Client: Which surface does the binder cover? The target is excinuclease ABC subunit C from Bacteroidota, possibly a single domain of it, and the binder is an antibody Fv.

Target sequence: MEYVVYILFSEKLNKYYVGYTNDLSERIERHNTSRSKYTSRGIPWKLLKVYPCKDRSEAVQLEKVIKGKGARRYMEDKK

Starting design: VH: EVKLEESGGGLVQPGGSMKLSCVASGFDIDQFIVNWVRQSPEKGLDWVAEIRDSFEDYVTHYAESVKGRFTISRDDSKNSVYLQMNNLRPEDTGIYYCTPTSWSKAYWGQGTLVTVSA VL: DVVMTQTPLSLPVSLGDQASISCRSSQSLLSSYGINALHWFLQKPGQSPKLLIYKASNRASGVPERFSGSGSGTDFTLKISRVEAEDLGVYFCSQVLHSPMTFGGGTKLEIK

Here is the predicted structure of the unmutated complex.
Amino acid sequence: MEYVVYILFSEKLNKYYVGYTNDLSERIERHNTSRSKYTSRGIPWKLLKVYPCKDRSEAVQLEKVIKGKGARRYMEDKK
Amino acid sequence: EVKLEESGGGLVQPGGSMKLSCVASGFDIDQFIVNWVRQSPEKGLDWVAEIRDSFEDYVTHYAESVKGRFTISRDDSKNSVYLQMNNLRPEDTGIYYCTPTSWSKAYWGQGTLVTVSA
Amino acid sequence: DVVMTQTPLSLPVSLGDQASISCRSSQSLLSSYGINALHWFLQKPGQSPKLLIYKASNRASGVPERFSGSGSGTDFTLKISRVEAEDLGVYFCSQVLHSPMTFGGGTKLEIK
């Protein structure tokens, strides 16, 4: 499985983030790792959901769907 | 195949301007923070600028030696990164590399030579 | 900026020897996830740098097993168990945890 769409949540900001990647563990690590002042907003980000995709094109389309519907609602509808 | 190609270098007079381009193929540059790094015999590898990804709102940072003169930008839809260089100085001479980096990957192209000389 | 100090600057070896290169950082490179954000690159004569080791100890794709990285925090080592002619060039360590990304001064591996 080459690409995934993932949903993160920041309790600090009370906000969701929707992204896609072909290396999820590295991506999450970067979102939450900083000794730099450049990336500290919203840390820690919790991984809530992962949706497998066959390629980047599918991931981009799914990301758009989730962002358009809203991450919370999308996840609730899939229950 | 993975490929990263810098271009746009050449000979320029002090005070001149130049725009470098970096085009990726075979991987998605939108997954990476991208740095411009230059190399000269005198200074070795010398960081120039970074542009972060969409998660960090494409925030940019510059070495003090280039701040106010250089501008890094990216166009993820074209899989490309750019470096606009203004008011060039002889000490800006070197081979310029675009290097998309993550914790587990770092790509380097062939570099593009910038020579600033009267 | 985080200062990266490599030693030695020049490392003459015979083919088949073990080689060891040291890299020290002015600040810890251990991330909040427990990952050492240090990379090693090899620049062969006339070529651009290429990733050799990431996260201090992980070999990049296609890198032979004779290369190994170790260390944590501020002190890191690259070892080549049996030097081959294709290993000649300049080795750089680099940190990617702190902004800006910074590099060691390089170690030239050469045949004596």

Consultant: It covers a charged helix and neighboring residues. The target's Arg27 and Arg30 pair with heavy Asp53, its Glu26 and Glu29 lie against heavy Trp103, and its Tyr20 and Arg56 meet heavy Asp30. Numbering is sequential along each chain, and binder residues are marked heavy or light. Every structure and binding outcome here is a prediction from a modeled interface, not a measurement.

Client: What does heavy S54E + heavy F55S do?

Consultant: It is predicted to be harmless, with no gain. In CDR-H2, heavy Ser55 keeps the ring's contacts with target Tyr17 and His31 and adds a backbone hydrogen bond to Thr39, while heavy Glu54 only grazes Tyr17. A large aromatic seems unnecessary here.

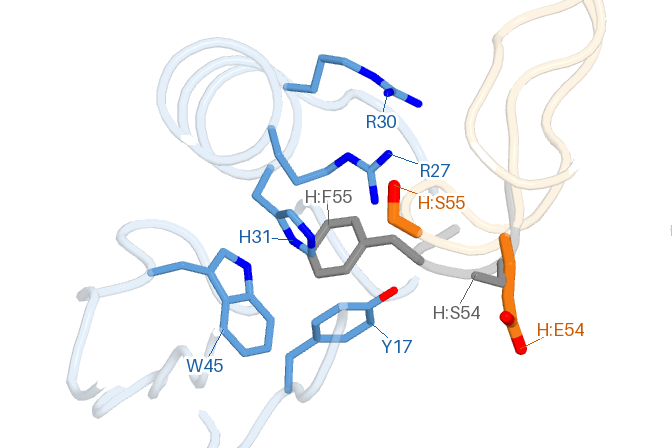
Heavy S54E + heavy F55S near target Tyr17, Arg27 and His31, with old side chains gray, new ones orange and target residues blue. Each close-up shows one of several predicted models, with close polar atoms joined by dashes; the discussion ignores those that don't recur across predictions.

Client: And heavy Q31N + heavy D57Q?

Consultant: The score is about level. In CDR-H1, the shorter heavy Asn31 trades packing on target Tyr20 for hydrogen bonds to its backbone and to Arg27. Heavy position 57 has no lasting contact either way.

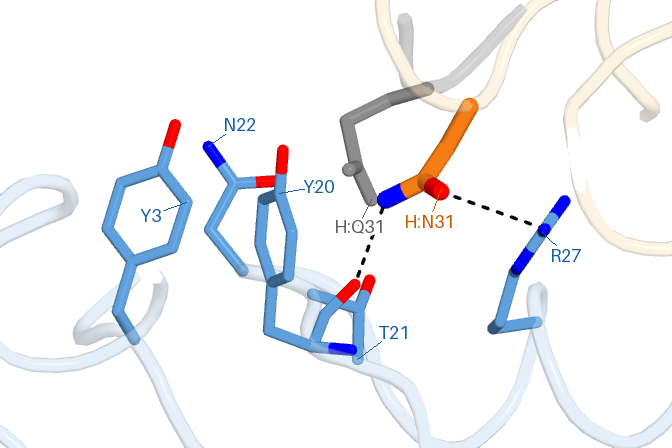
Heavy Q31N with target Tyr20, Thr21 and Arg27.

Client: How about heavy D30S + light Y33F?

Consultant: This mutant is predicted to be harmless too. Heavy Ser30 gives up the hydrogen bond to target Tyr20 and the salt bridge to Arg56. In CDR-L1, light Phe33 settles against Ser25 and Ile28, where tyrosine made only glancing contacts, which may offset the loss.

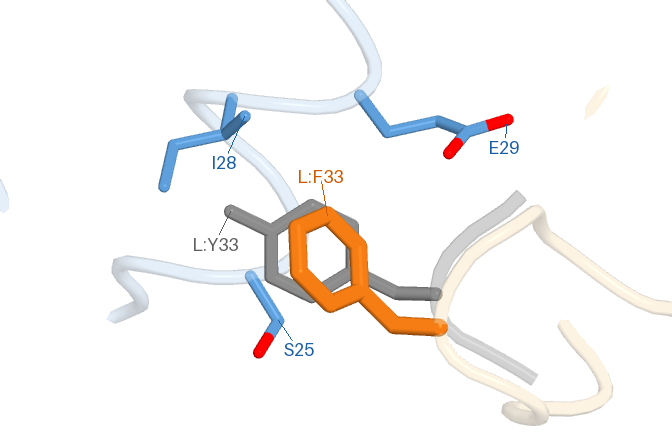
Light Y33F with target Ser25, Ile28 and Glu29, the old binder overlaid on the new pose.

Client: What happens with heavy F55P + heavy S102A?

Consultant: It is superior by the score and becomes the running best. Heavy Pro55 retains target Tyr17 and His31 and adds Arg27. In CDR-H3, heavy Ala102 only brushes Glu26, as serine did, but heavy Ser104 gains hydrogen bonds to it. Proline may steady its loop, though neither swap can be credited alone.

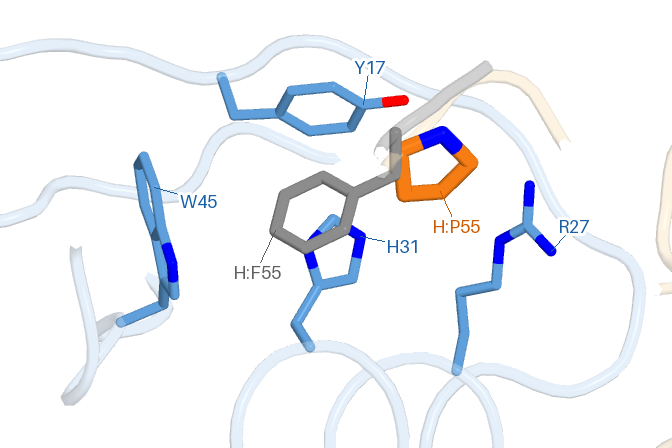
Heavy F55P with target Tyr17, Arg27 and His31.

Client: With those carried forward, what about heavy D30H + light Y33N?

Consultant: That is predicted to be harmful. Heavy His30 still rests on target Tyr20 but loses the hydrogen bond and the Arg56 salt bridge. Light Asn33 leaves Glu29 and Asn32 for Thr33. Losing either the charge or the ring could be responsible.

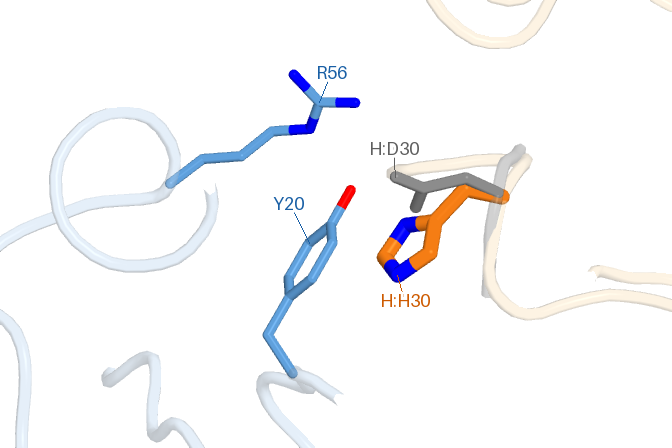
Heavy D30H with target Tyr20 and Arg56.

Client: And heavy R52D + light Y33F?

Consultant: The mutant is far inferior by the score. Heavy Asp52 removes a like-charge encounter with target Arg35 but finds no partner, and heavy Pro55 loses Arg27 and His31. Light Phe33 keeps Asn32 but drops Glu29. Since that light swap was tolerated earlier, I suspect heavy Arg52 supports its loop.

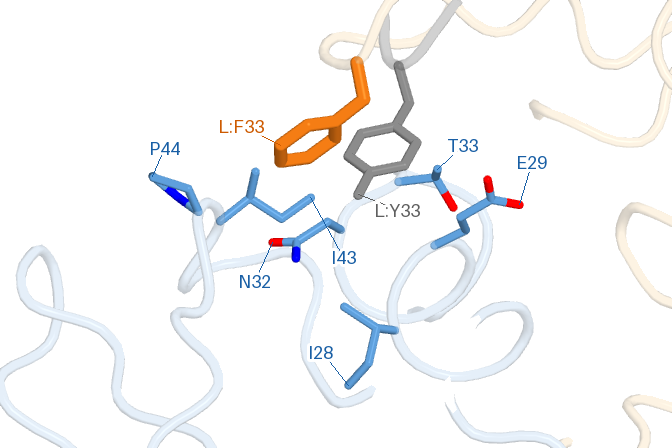
Light Y33F with target Ile28, Glu29 and Asn32.

Client: How does heavy I33Y + heavy P55F fare?

Consultant: It is inferior by the score. Heavy Tyr33 reaches target Arg35 as well as Arg30, and heavy Phe55 exchanges Arg27 for Trp45. Meanwhile heavy Ser104 loses its bonds to Glu26, so the extra bulk may disturb the fit elsewhere.

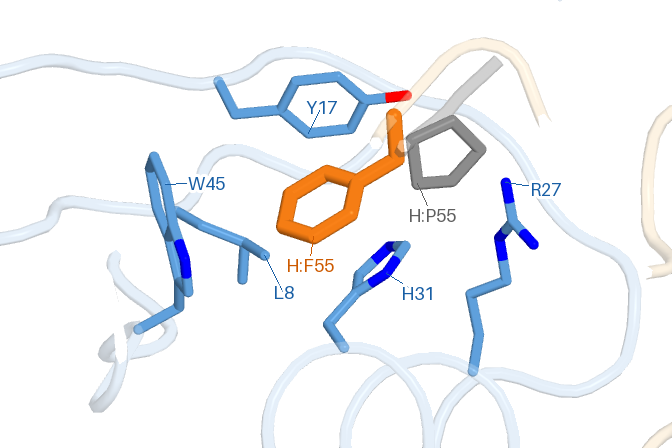
Heavy P55F with target Tyr17, Arg27, His31 and Trp45.

Client: What about heavy E50W + light S32H?

Consultant: The pair is predicted to be harmful. Heavy Glu50 had a salt bridge to target Arg35, and light Ser32 grazed Asn32. Neither replacement holds a contact, and the lost charge pair is a plausible cause.

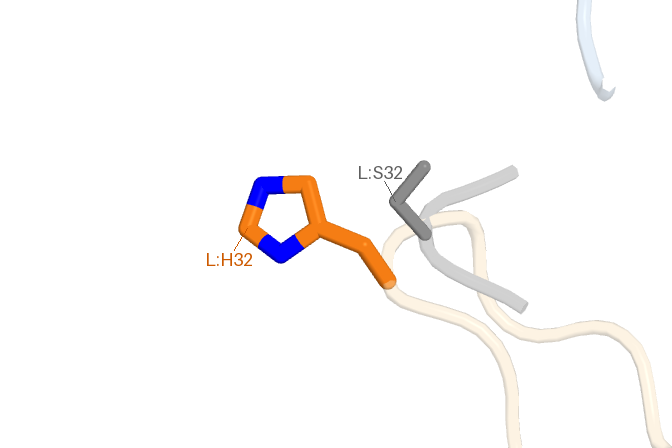
Light S32H, with the old binder overlaid on the new pose and no target residue near enough to draw.

Client: And heavy D28W + heavy D30N?

Consultant: By the score it is inferior, and the pose moves. Heavy Trp28 stays against target Arg56 but loses the hydrogen bond to Tyr3. Heavy Asn30 still bonds to Tyr20 but cannot form the Arg56 salt bridge. Removing both acids probably suits that arginine poorly.

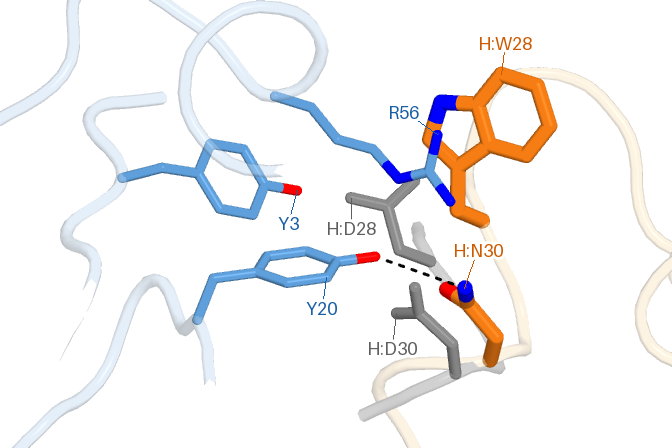
Heavy D28W + heavy D30N with target Tyr3, Tyr20 and Arg56.

Client: What comes of heavy Q31D + heavy P55T?

Consultant: It is predicted to be very harmful, and no reliable pose emerges. Heavy Gln31 had hydrogen bonds to target Tyr20, Thr21, Arg27 and Arg30, and heavy Pro55 lay against Tyr17, Arg27 and His31. Aspartate lacks glutamine's side-chain donor, but without a trustworthy structure the cause stays open.

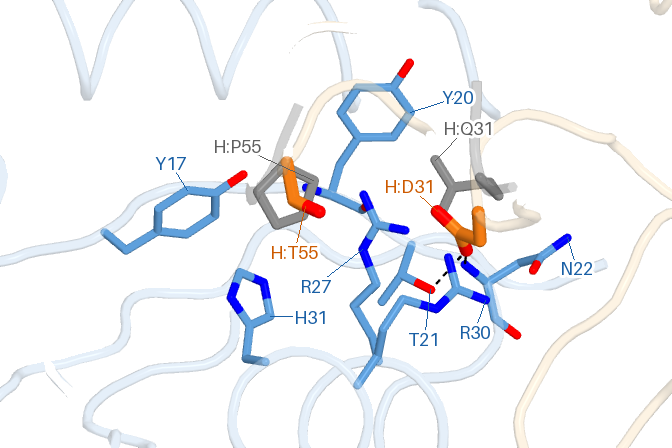
Heavy Q31D + heavy P55T with target Tyr17, Tyr20, Arg27 and His31.

Client: How about heavy E50M + light Y33L?

Consultant: This mutant scores as inferior. Light Leu33 preserves contact with target Glu29 and Asn32 and adds Thr33, whereas heavy Met50 loses the Arg35 salt bridge. Both uncharged replacements suggest that the acid matters in this pose.

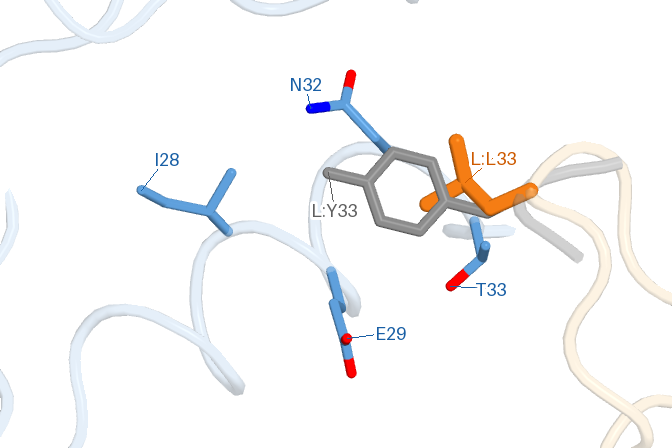
Light Y33L with target Glu29, Asn32 and Thr33.

Client: And heavy Q31R + heavy S54E?

Consultant: It is predicted to be helpful and becomes the running best. Heavy Arg31 keeps the bond to target Tyr20's backbone and lies against that residue, despite losing Thr21 and approaching Arg27's like charge. Heavy Glu54 makes no stable contact. The pose shifts, bringing heavy Glu56 onto Arg30, heavy Trp103 onto Ser25 and heavy Ser104 to Asp23, so the gain may come from reseating the whole binder.

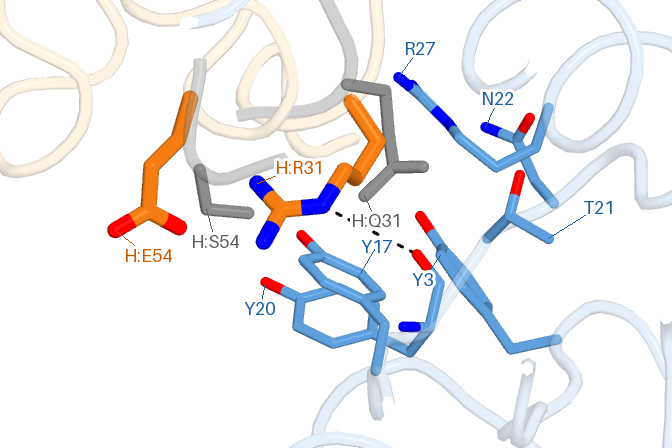
Heavy Q31R + heavy S54E with target Tyr17, Tyr20 and Arg27.

Client: From there, what does heavy P55F + heavy E56D do?

Consultant: It is inferior by the score. Heavy Phe55 leaves target Arg27 for Arg30, His31, Ser34 and Thr39. The shorter heavy Asp56 keeps its Arg30 salt bridge but loses the packing. Heavy Trp103's bond to Glu26 and light Lys55's salt bridge to Asp23 also go, perhaps outweighing the ring's new contacts.

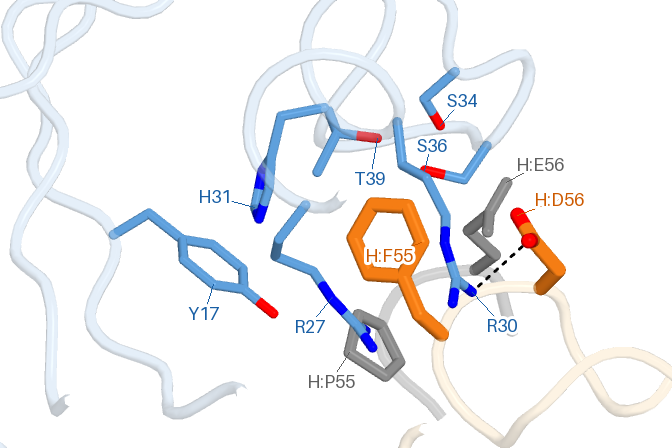
Heavy P55F + heavy E56D with target Arg27, Arg30, His31 and Thr39.

Client: What about heavy D30S + heavy R52S?

Consultant: That is predicted to be severely harmful. Heavy Ser30 keeps only a hydrogen bond to target Arg56, although heavy Asp28 takes over the salt bridge. Heavy Ser52 removes a like charge near Arg30. These contacts don't explain so large a fall, but heavy D30S was tolerated earlier, which again casts suspicion on losing heavy Arg52.

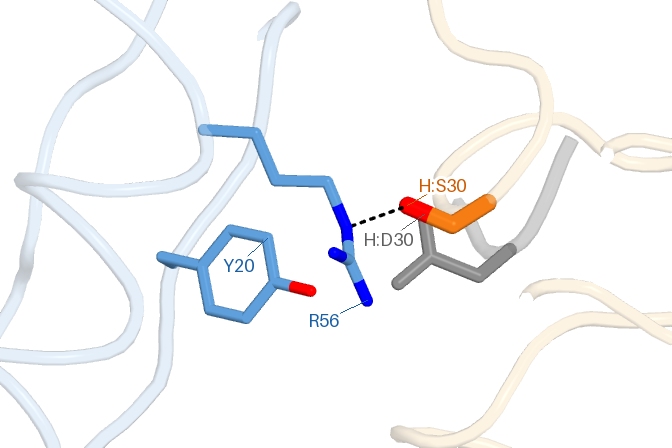
Heavy D30S with target Tyr20 and Arg56.

Client: And heavy D28S + heavy D57S?

Consultant: It is predicted to be harmless, and the running best stays. Heavy Ser28 only skims target Arg56, while heavy Ser57 loses the bond to Lys37's backbone and most contact with Ser36. Those contacts appear dispensable here.

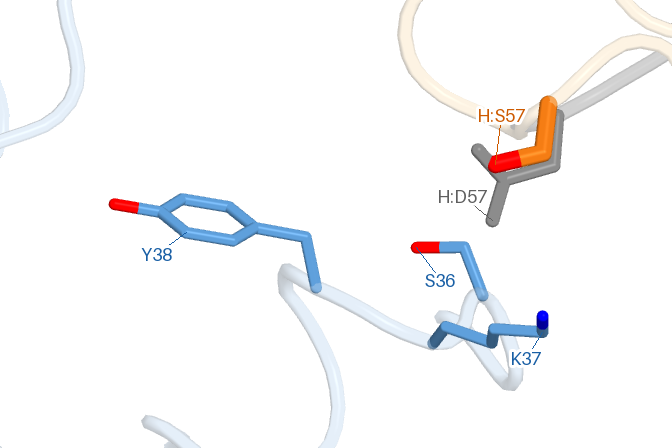
Heavy D57S with target Ser36, Lys37 and Tyr38.

Client: How does heavy F32K + light Y33F fare?

Consultant: The mutant is superior by the score and takes over as the running best. Heavy Lys32 donates a hydrogen bond to target Asn22, which phenylalanine only brushed. Light Phe33 keeps Ile28 but releases Ser25. Heavy Asp30 regains packing on Tyr20, though CDR-H3 loses bonds to Asp23 and Glu26. The lysine's bond is a plausible contributor, but it is never tested alone.

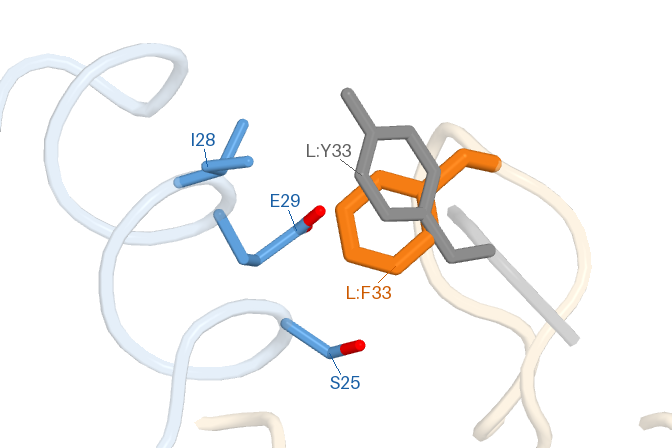
Light Y33F with target Ser25, Ile28 and Glu29.

Client: Which design is best overall?

Consultant: That one, carrying heavy Q31R + heavy F32K + heavy S54E + heavy F55P + heavy S102A + light Y33F. It is far superior to the start by the score, with moderate confidence in its predicted interface.

Final design: VH: EVKLEESGGGLVQPGGSMKLSCVASGFDIDRKIVNWVRQSPEKGLDWVAEIRDEPEDYVTHYAESVKGRFTISRDDSKNSVYLQMNNLRPEDTGIYYCTPTAWSKAYWGQGTLVTVSA VL: DVVMTQTPLSLPVSLGDQASISCRSSQSLLSSFGINALHWFLQKPGQSPKLLIYKASNRASGVPERFSGSGSGTDFTLKISRVEAEDLGVYFCSQVLHSPMTFGGGTKLEIK

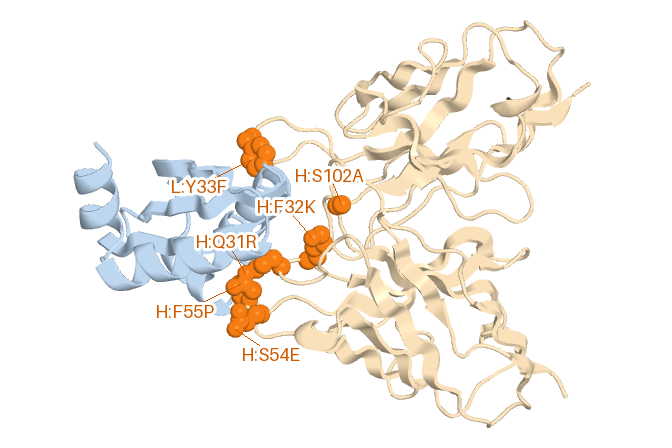
The whole final complex, with the target pale blue, the binder pale orange and side chains that differ from the start as orange spheres.

Client: So what does this target want?

Consultant: The predictions favor acids facing its arginines: heavy Asp53 at Arg27 and Arg30, heavy Glu56 at Arg30, and heavy Asp30 at Arg56. They favor long hydrogen-bond donors at heavy 31 and 32, beside target Tyr20 and Asn22, and compact proline at heavy 55. Along the target's helix, heavy Trp103 covers Ser25, Glu26 and Glu29, light Phe33 meets Ile28, and light Ser32 bonds to Glu29.

They disfavor replacing heavy Arg52, despite its like-charged neighbor, as well as removing the acid at heavy 50, restoring phenylalanine at heavy 55, or combining heavy Asp31 with heavy Thr55. Heavy 28 and 57 tolerate serine. Because the swaps come in pairs, each single-position preference remains an inference.